Scientist: The target is the Smg homolog from Herminiimonas arsenicoxydans: MFDVLVYLYETYYRPDACPDSEALVKKLSAVGFEEEEITKALGWLTALAETTNELSDSYPHQTAFSFGTRIYVSQETDVLGTPAVGFIQFLEAAKLINPIQREIVIERALAAGETPISLEKLKVIVLMVLWSQGKEPDGLIFDELFLDDDDAAPRILH

The starting binder is a nanobody, numbered sequentially rather than by an antibody scheme: EVQLVESGGGLVQPGRSLTLSCAASGSISDAFRYGWYRQAPGKQRELVAAIWGERTDYADSVKGRFTISRDNAKNSIYLQMNSLRPEDTALYYCARYLPNLTFLSYWGQGTQVTVSS

Where does it sit?

Colleague: Its CDR3 loop, from Leu98 to Leu104, covers a largely helical patch that includes target Leu24, Leu45, Ala49 and the stretch from Trp131 to Gly134. Binder Phe32 in CDR1 and Trp52 in CDR2 also touch the target. All structures and effects on binding here are a prediction model's informed guesses, not measurements.

Scientist: Hypothetically, would Pro99Ser make this nanobody worse or better at binding?

Colleague: Worse, by prediction. In CDR3, Pro99 rests against target Gln133 and Gly134, and with serine the binder has no reliable placement. Proline's ring restricts the backbone, so removing it may loosen the loop.

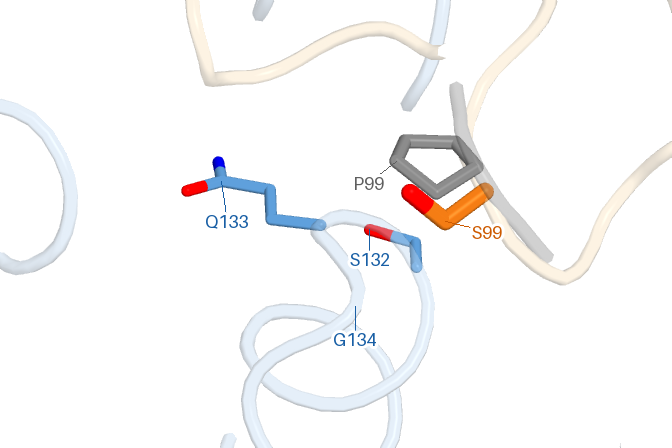
Pro99Ser near target Ser132, Gln133 and Gly134, with the old side chain gray, the new one orange and target residues blue. The close-ups each come from a single predicted structure, whose polar contacts are dashed; the text goes by what most predictions agree on, which may be fewer bonds.

Scientist: Evaluate Leu101Asn: better binder, worse binder, or equivalent?

Colleague: A worse binder, as modelled. Leu101 in CDR3 lies against target Trp131 and Ser132, while the variant finds no convincing fit. Asparagine is similar in size but polar, and probably a poor substitute beside tryptophan's hydrophobic ring.

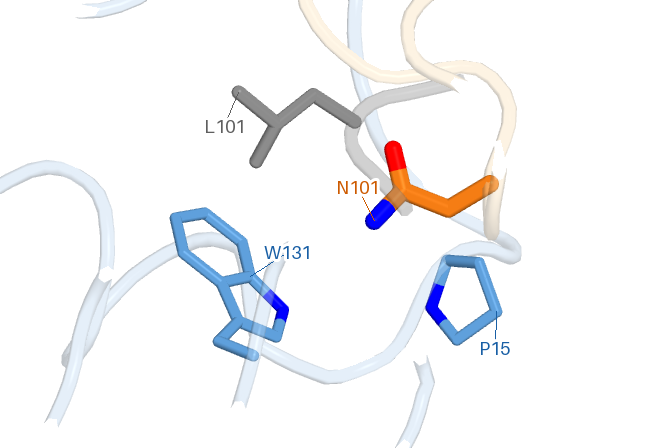
Leu101Asn near target Pro15 and Trp131, with the old binder overlaid on the new pose.

Scientist: How does Asn100Asp compare with the working design?

Colleague: It probably underperforms. Asn100 in CDR3 touches target Trp131 and hydrogen-bonds to its backbone. Aspartate keeps the shape but adds a negative charge and loses the amide's hydrogen-bond donor. Either could explain why the binding position becomes uncertain.

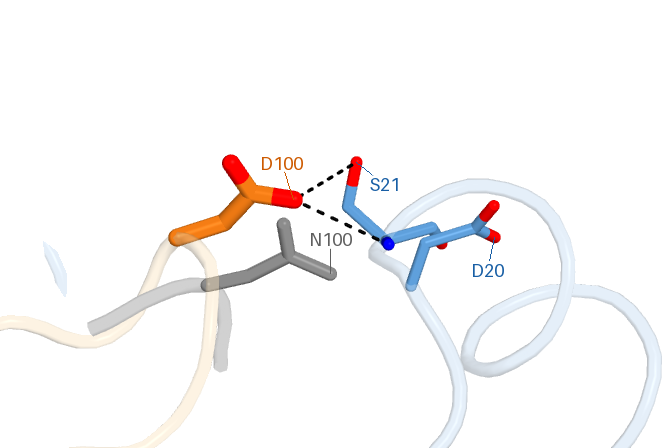
Asn100Asp near target Asp20 and Ser21, with the old binder overlaid on the new pose.

Scientist: Could Asn100Gly weaken the interaction?

Colleague: Yes, it likely does in the model. Glycine removes the side chain that meets target Trp131 and makes the backbone more flexible, and no dependable complex emerges. Added charge is therefore not the only way to harm this position.

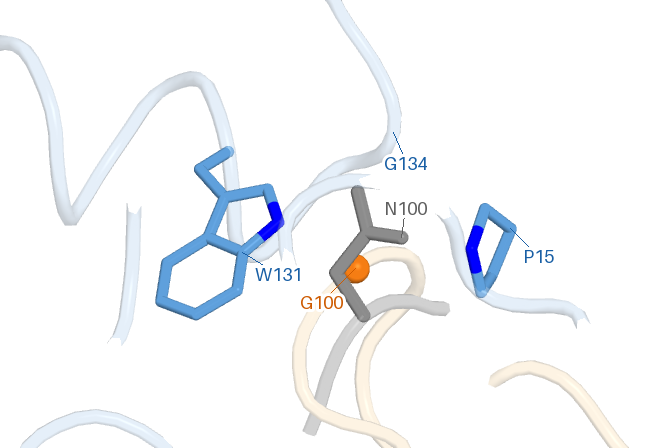
Asn100Gly beside target Pro15, Trp131 and Gly134.

Scientist: Should the Trp52Thr variant be considered a downgrade?

Colleague: No, a slight predicted upgrade, and it becomes the working design. The CDR2 tryptophan leans on target Gly134, whereas threonine makes no consistent contact. Binder Asn100 gains a backbone-to-backbone hydrogen bond with target Ser132, and binder Phe103 reaches target Leu42, though binder Leu98 leaves target Thr52. Removing the bulky ring may let CDR3 settle differently.

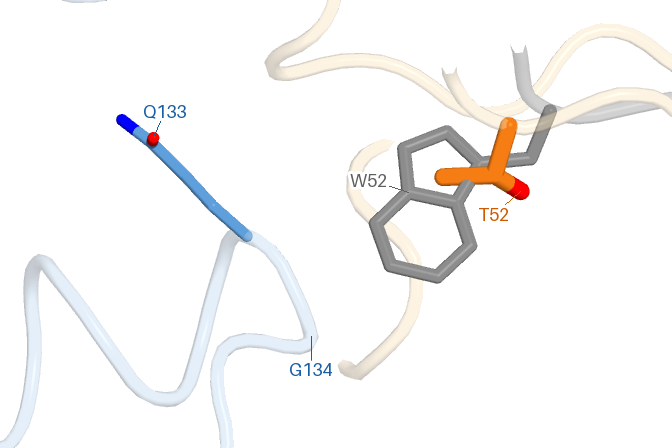
Trp52Thr with target Gln133 and Gly134.

Scientist: Would Tyr97Phe make binding worse or better?

Colleague: Worse, the prediction says. Tyr97 in CDR3 has no stable contact with the target in the working design, yet deleting its hydroxyl leaves the binder's placement in doubt. The contacts don't explain this result.

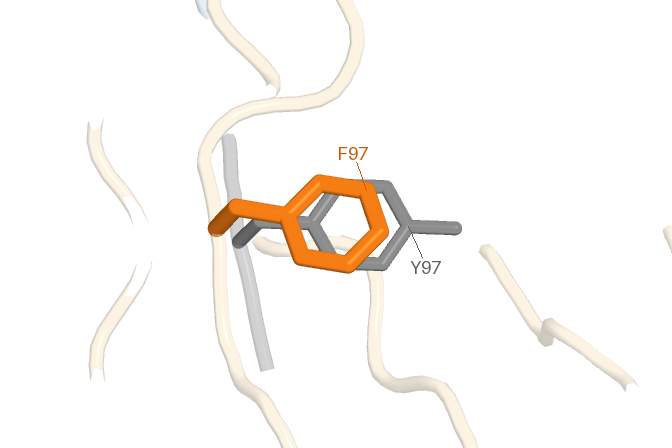
Tyr97Phe, with no target residue near enough to draw.

Scientist: Is Asn100Phe a better binder, a worse one, or equivalent?

Colleague: A far worse binder, as computed. Binder Asn100 now hydrogen-bonds to the backbones of both target Trp131 and Ser132. Phenylalanine yields no trustworthy arrangement, perhaps because its large ring cannot supply the amide's polar interaction.

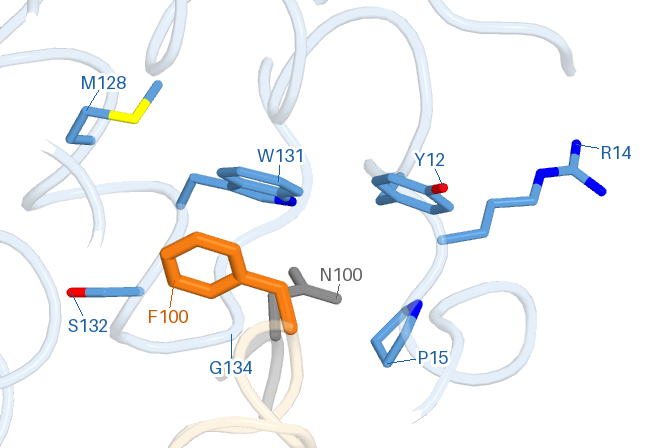
Asn100Phe among target Tyr12, Arg14, Pro15, Trp131 and Ser132.

Scientist: Evaluate Leu98Gln against the working design.

Colleague: It is expected to underperform. Leu98 in CDR3 nestles against target Ala49 and Ser132, and with glutamine the docking is unclear. A polar amide may be costly to bury between these helical surfaces.

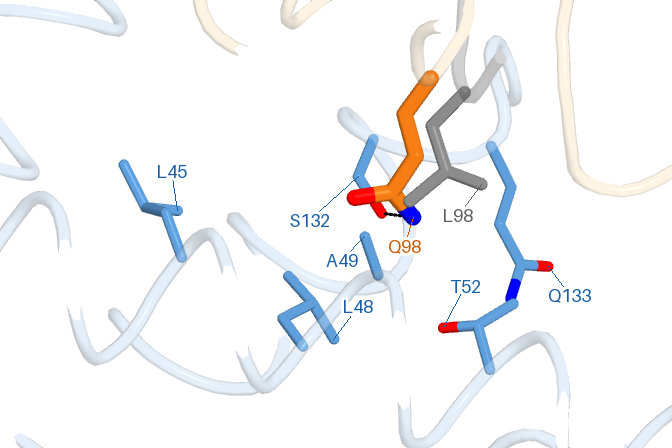
Leu98Gln among target Leu45, Leu48, Ala49, Thr52 and Ser132.

Scientist: Could Pro99Ala weaken the interaction?

Colleague: Yes, the predicted weakening is large. Binder Pro99 touches target Gln133 here, and the alanine variant cannot be placed with confidence. Since nonpolar alanine and polar serine both lose, the missing ring is a likelier cause than polarity.

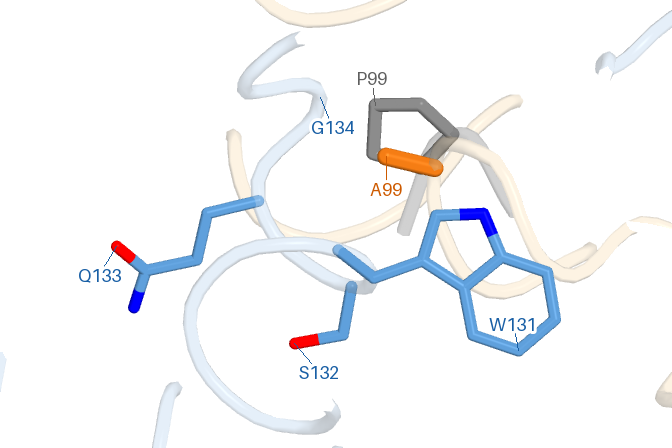
Pro99Ala beside target Trp131 through Gly134.

Scientist: Would Thr102Arg count as a downgrade from the working design?

Colleague: No, a computed upgrade, carried forward alongside Trp52Thr. Thr102 in CDR3 touches target Pro15, whereas arginine lies along target Asp16 and forms a salt bridge with target Asp20. A long, positive side chain plausibly suits this acidic loop. Binder Arg33 also gains contact with target Pro15 and Asp16, and binder Phe32 with target Ser56, while binder Phe103 loses target Leu42.

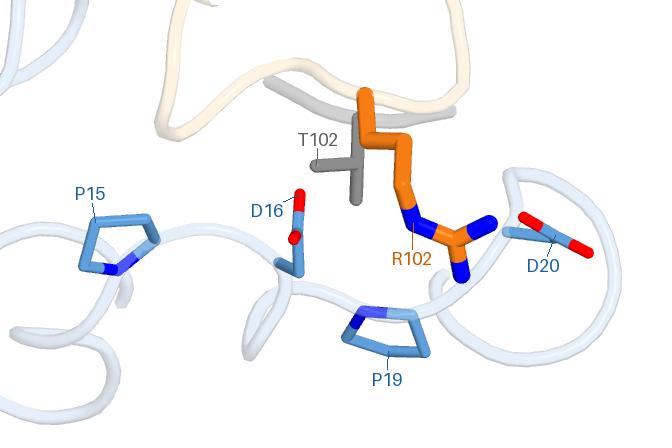
Thr102Arg with target Pro15, Asp16, Pro19 and Asp20.

Scientist: Hypothetically, would Asn100Val bind worse or better?

Colleague: Far worse, by prediction. The binder's asparagine both contacts and hydrogen-bonds to target Trp131 and Ser132, while valine gives no credible pose. Its side chain cannot hydrogen-bond, and branching next to the backbone may also disfavor this loop shape.

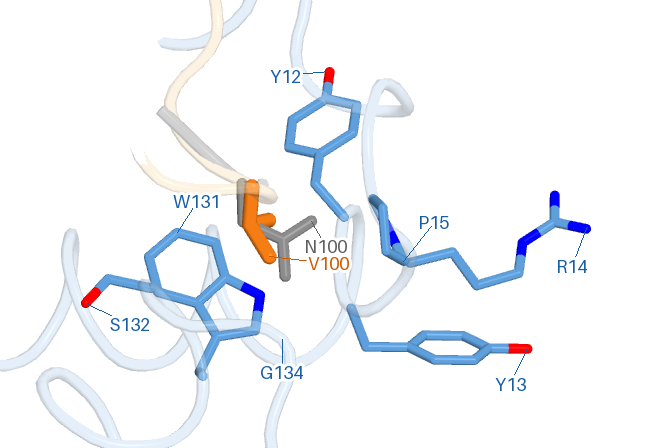
Asn100Val among target Tyr12 through Pro15, Trp131 and Ser132.

Scientist: Evaluate Phe32Ser: better, worse, or equivalent?

Colleague: A much worse binder in the model. Phe32 in CDR1 spreads across Thr52, Asn53 and Ser56 on a target helix. Serine is probably too small to cover that surface, and the complex becomes poorly defined. Even polar residues can offer a ring something to rest on.

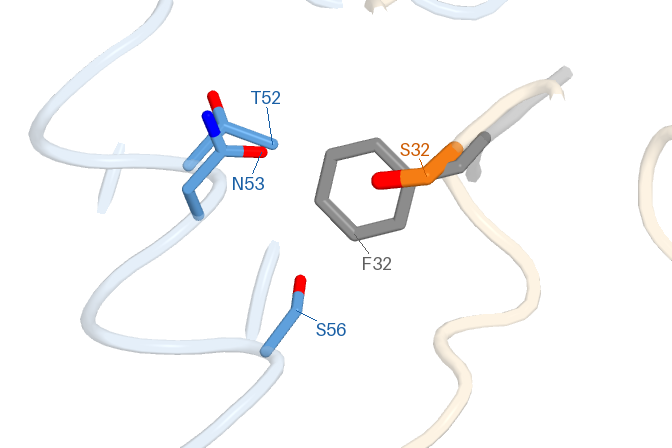
Phe32Ser beside target Thr52, Asn53 and Ser56.

Scientist: How does Asn100Phe compare now that the working design carries Arg102?

Colleague: It probably underperforms by a wide margin. Phenylalanine keeps the backbone bond to target Ser132 and touches target Tyr13, Arg14, Pro15, Trp131, Ser132 and Gly134, but asparagine's hydrogen bond to Trp131 is gone. Other contacts shift too: binder Ser27 gains a hydrogen bond to target Asp57, while binder Pro99 loses target Pro15. Broader packing apparently cannot replace the amide's specific fit.

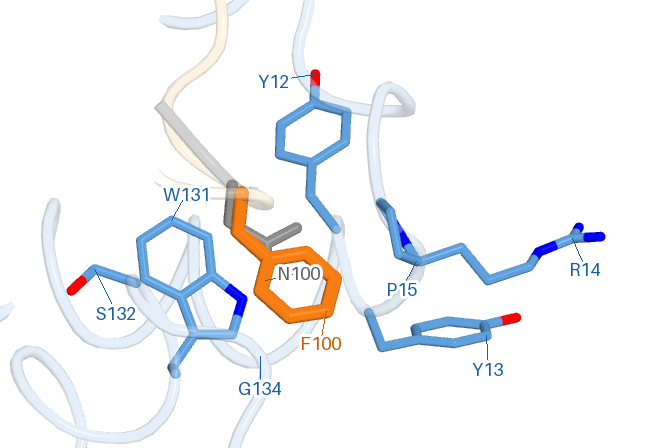
Asn100Phe with target Tyr12 through Pro15, Trp131, Ser132 and Gly134.

Scientist: Could Ala31Tyr weaken the interaction?

Colleague: Unlikely; it is predicted to strengthen it, and the mutation joins the working design. Ala31 in CDR1 touches only target Gln133. Tyrosine keeps that contact, reaches target Thr52, Ser56 and Ile100, and hydrogen-bonds to target Asn98. It seems to fill a partly polar space that suits a ring tipped with a hydroxyl. Binder Phe103 also regains target Leu42. The costs include the salt bridge between binder Arg96 and target Asp57, and some packing by binder Phe32 and Arg33.

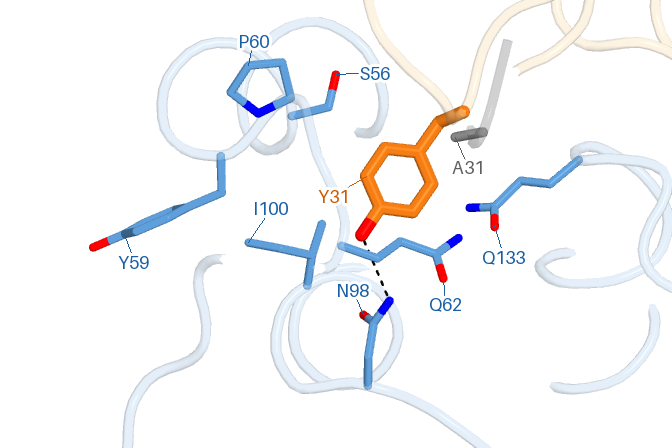
Ala31Tyr among target Ser56, Tyr59, Asn98, Ile100 and Gln133.

Scientist: Should we consider Pro99Tyr a downgrade?

Colleague: Yes, a large predicted downgrade. Tyrosine retains proline's contacts with target Pro15, Gln133 and Gly134, but its backbone hydrogen-bonds to target Ser132 instead of Asp16. Although binder Leu98 gains target Leu48, target Asp16 also loses its salt bridge with binder Arg33 and its hydrogen bond with binder Tyr97. Disrupting that network may account for the drop.

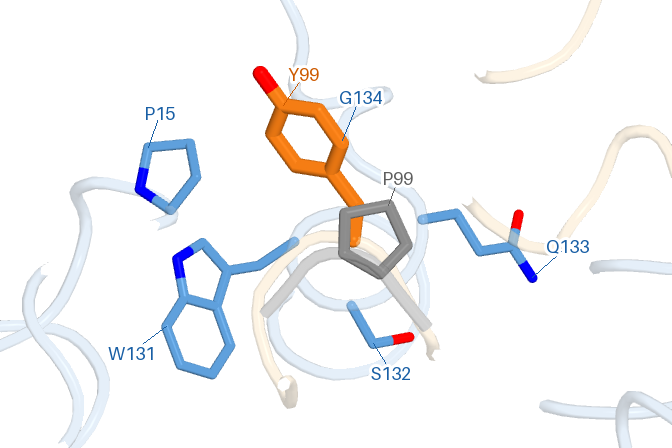
Pro99Tyr beside target Pro15 and Trp131 through Gly134.

Scientist: Would Pro99Asn make binding worse or better?

Colleague: Far worse, as modelled. Asparagine makes the same backbone switch from target Asp16 to Ser132, keeping target Gln133 and Gly134 but losing Pro15. Binder Asn100 loses its own bond to target Ser132, and a new one from binder Arg102 to the backbone of target Cys18 does not compensate. Every replacement tried for this proline loses, which suggests that it shapes the loop.

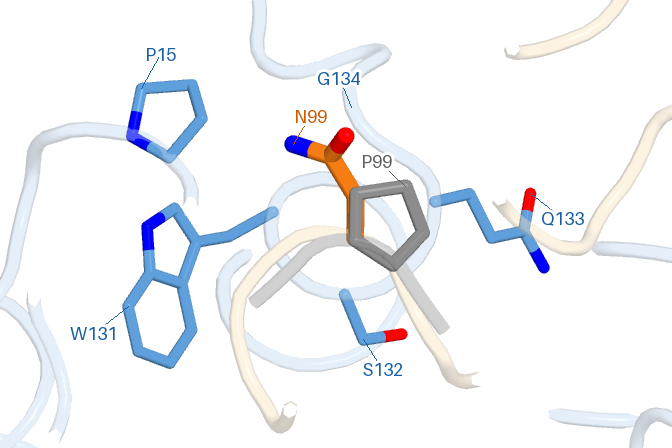
Pro99Asn beside target Pro15 and Trp131 through Gly134.

Scientist: Which design comes out best overall?

Colleague: Trp52Thr/Thr102Arg/Ala31Tyr is predicted to be far better than the starting binder, with moderate confidence in its interface. Its sequence is: EVQLVESGGGLVQPGRSLTLSCAASGSISDYFRYGWYRQAPGKQRELVAAITGERTDYADSVKGRFTISRDNAKNSIYLQMNSLRPEDTALYYCARYLPNLRFLSYWGQGTQVTVSS

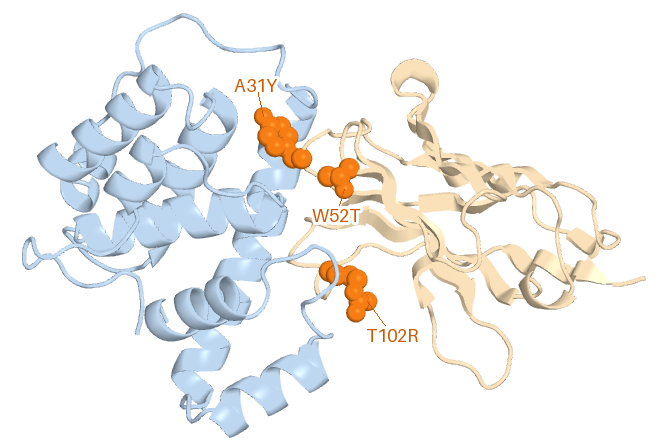
The final complex, with the target pale blue, the binder pale orange and the Ala31Tyr, Trp52Thr and Thr102Arg side chains as orange spheres.

Scientist: So what does this target want from a binder?

Colleague: The predictions favor a precisely shaped CDR3, with proline at 99 and asparagine at 100 to meet the backbone of target Trp131 and Ser132. Leucines at binder positions 98 and 101 supply hydrophobic packing. Binder Phe103 and Leu104 cover target leucines, though no variant tests them.

Around that core, they favor aromatic rings at binder positions 31 and 32 against the helix carrying target Thr52, and slightly prefer threonine to tryptophan at binder position 52. Arginine suits binder position 102, beside the acidic loop. In the final design it touches target Asp16 without the salt bridge to target Asp20, so its benefit may not rest on that one pairing.

They argue against replacing binder Pro99 or Asn100, putting polar amides in place of Leu98 or Leu101, shrinking Phe32 to serine, or removing the hydroxyl of Tyr97, a residue that ends up hydrogen-bonded to target Asp16.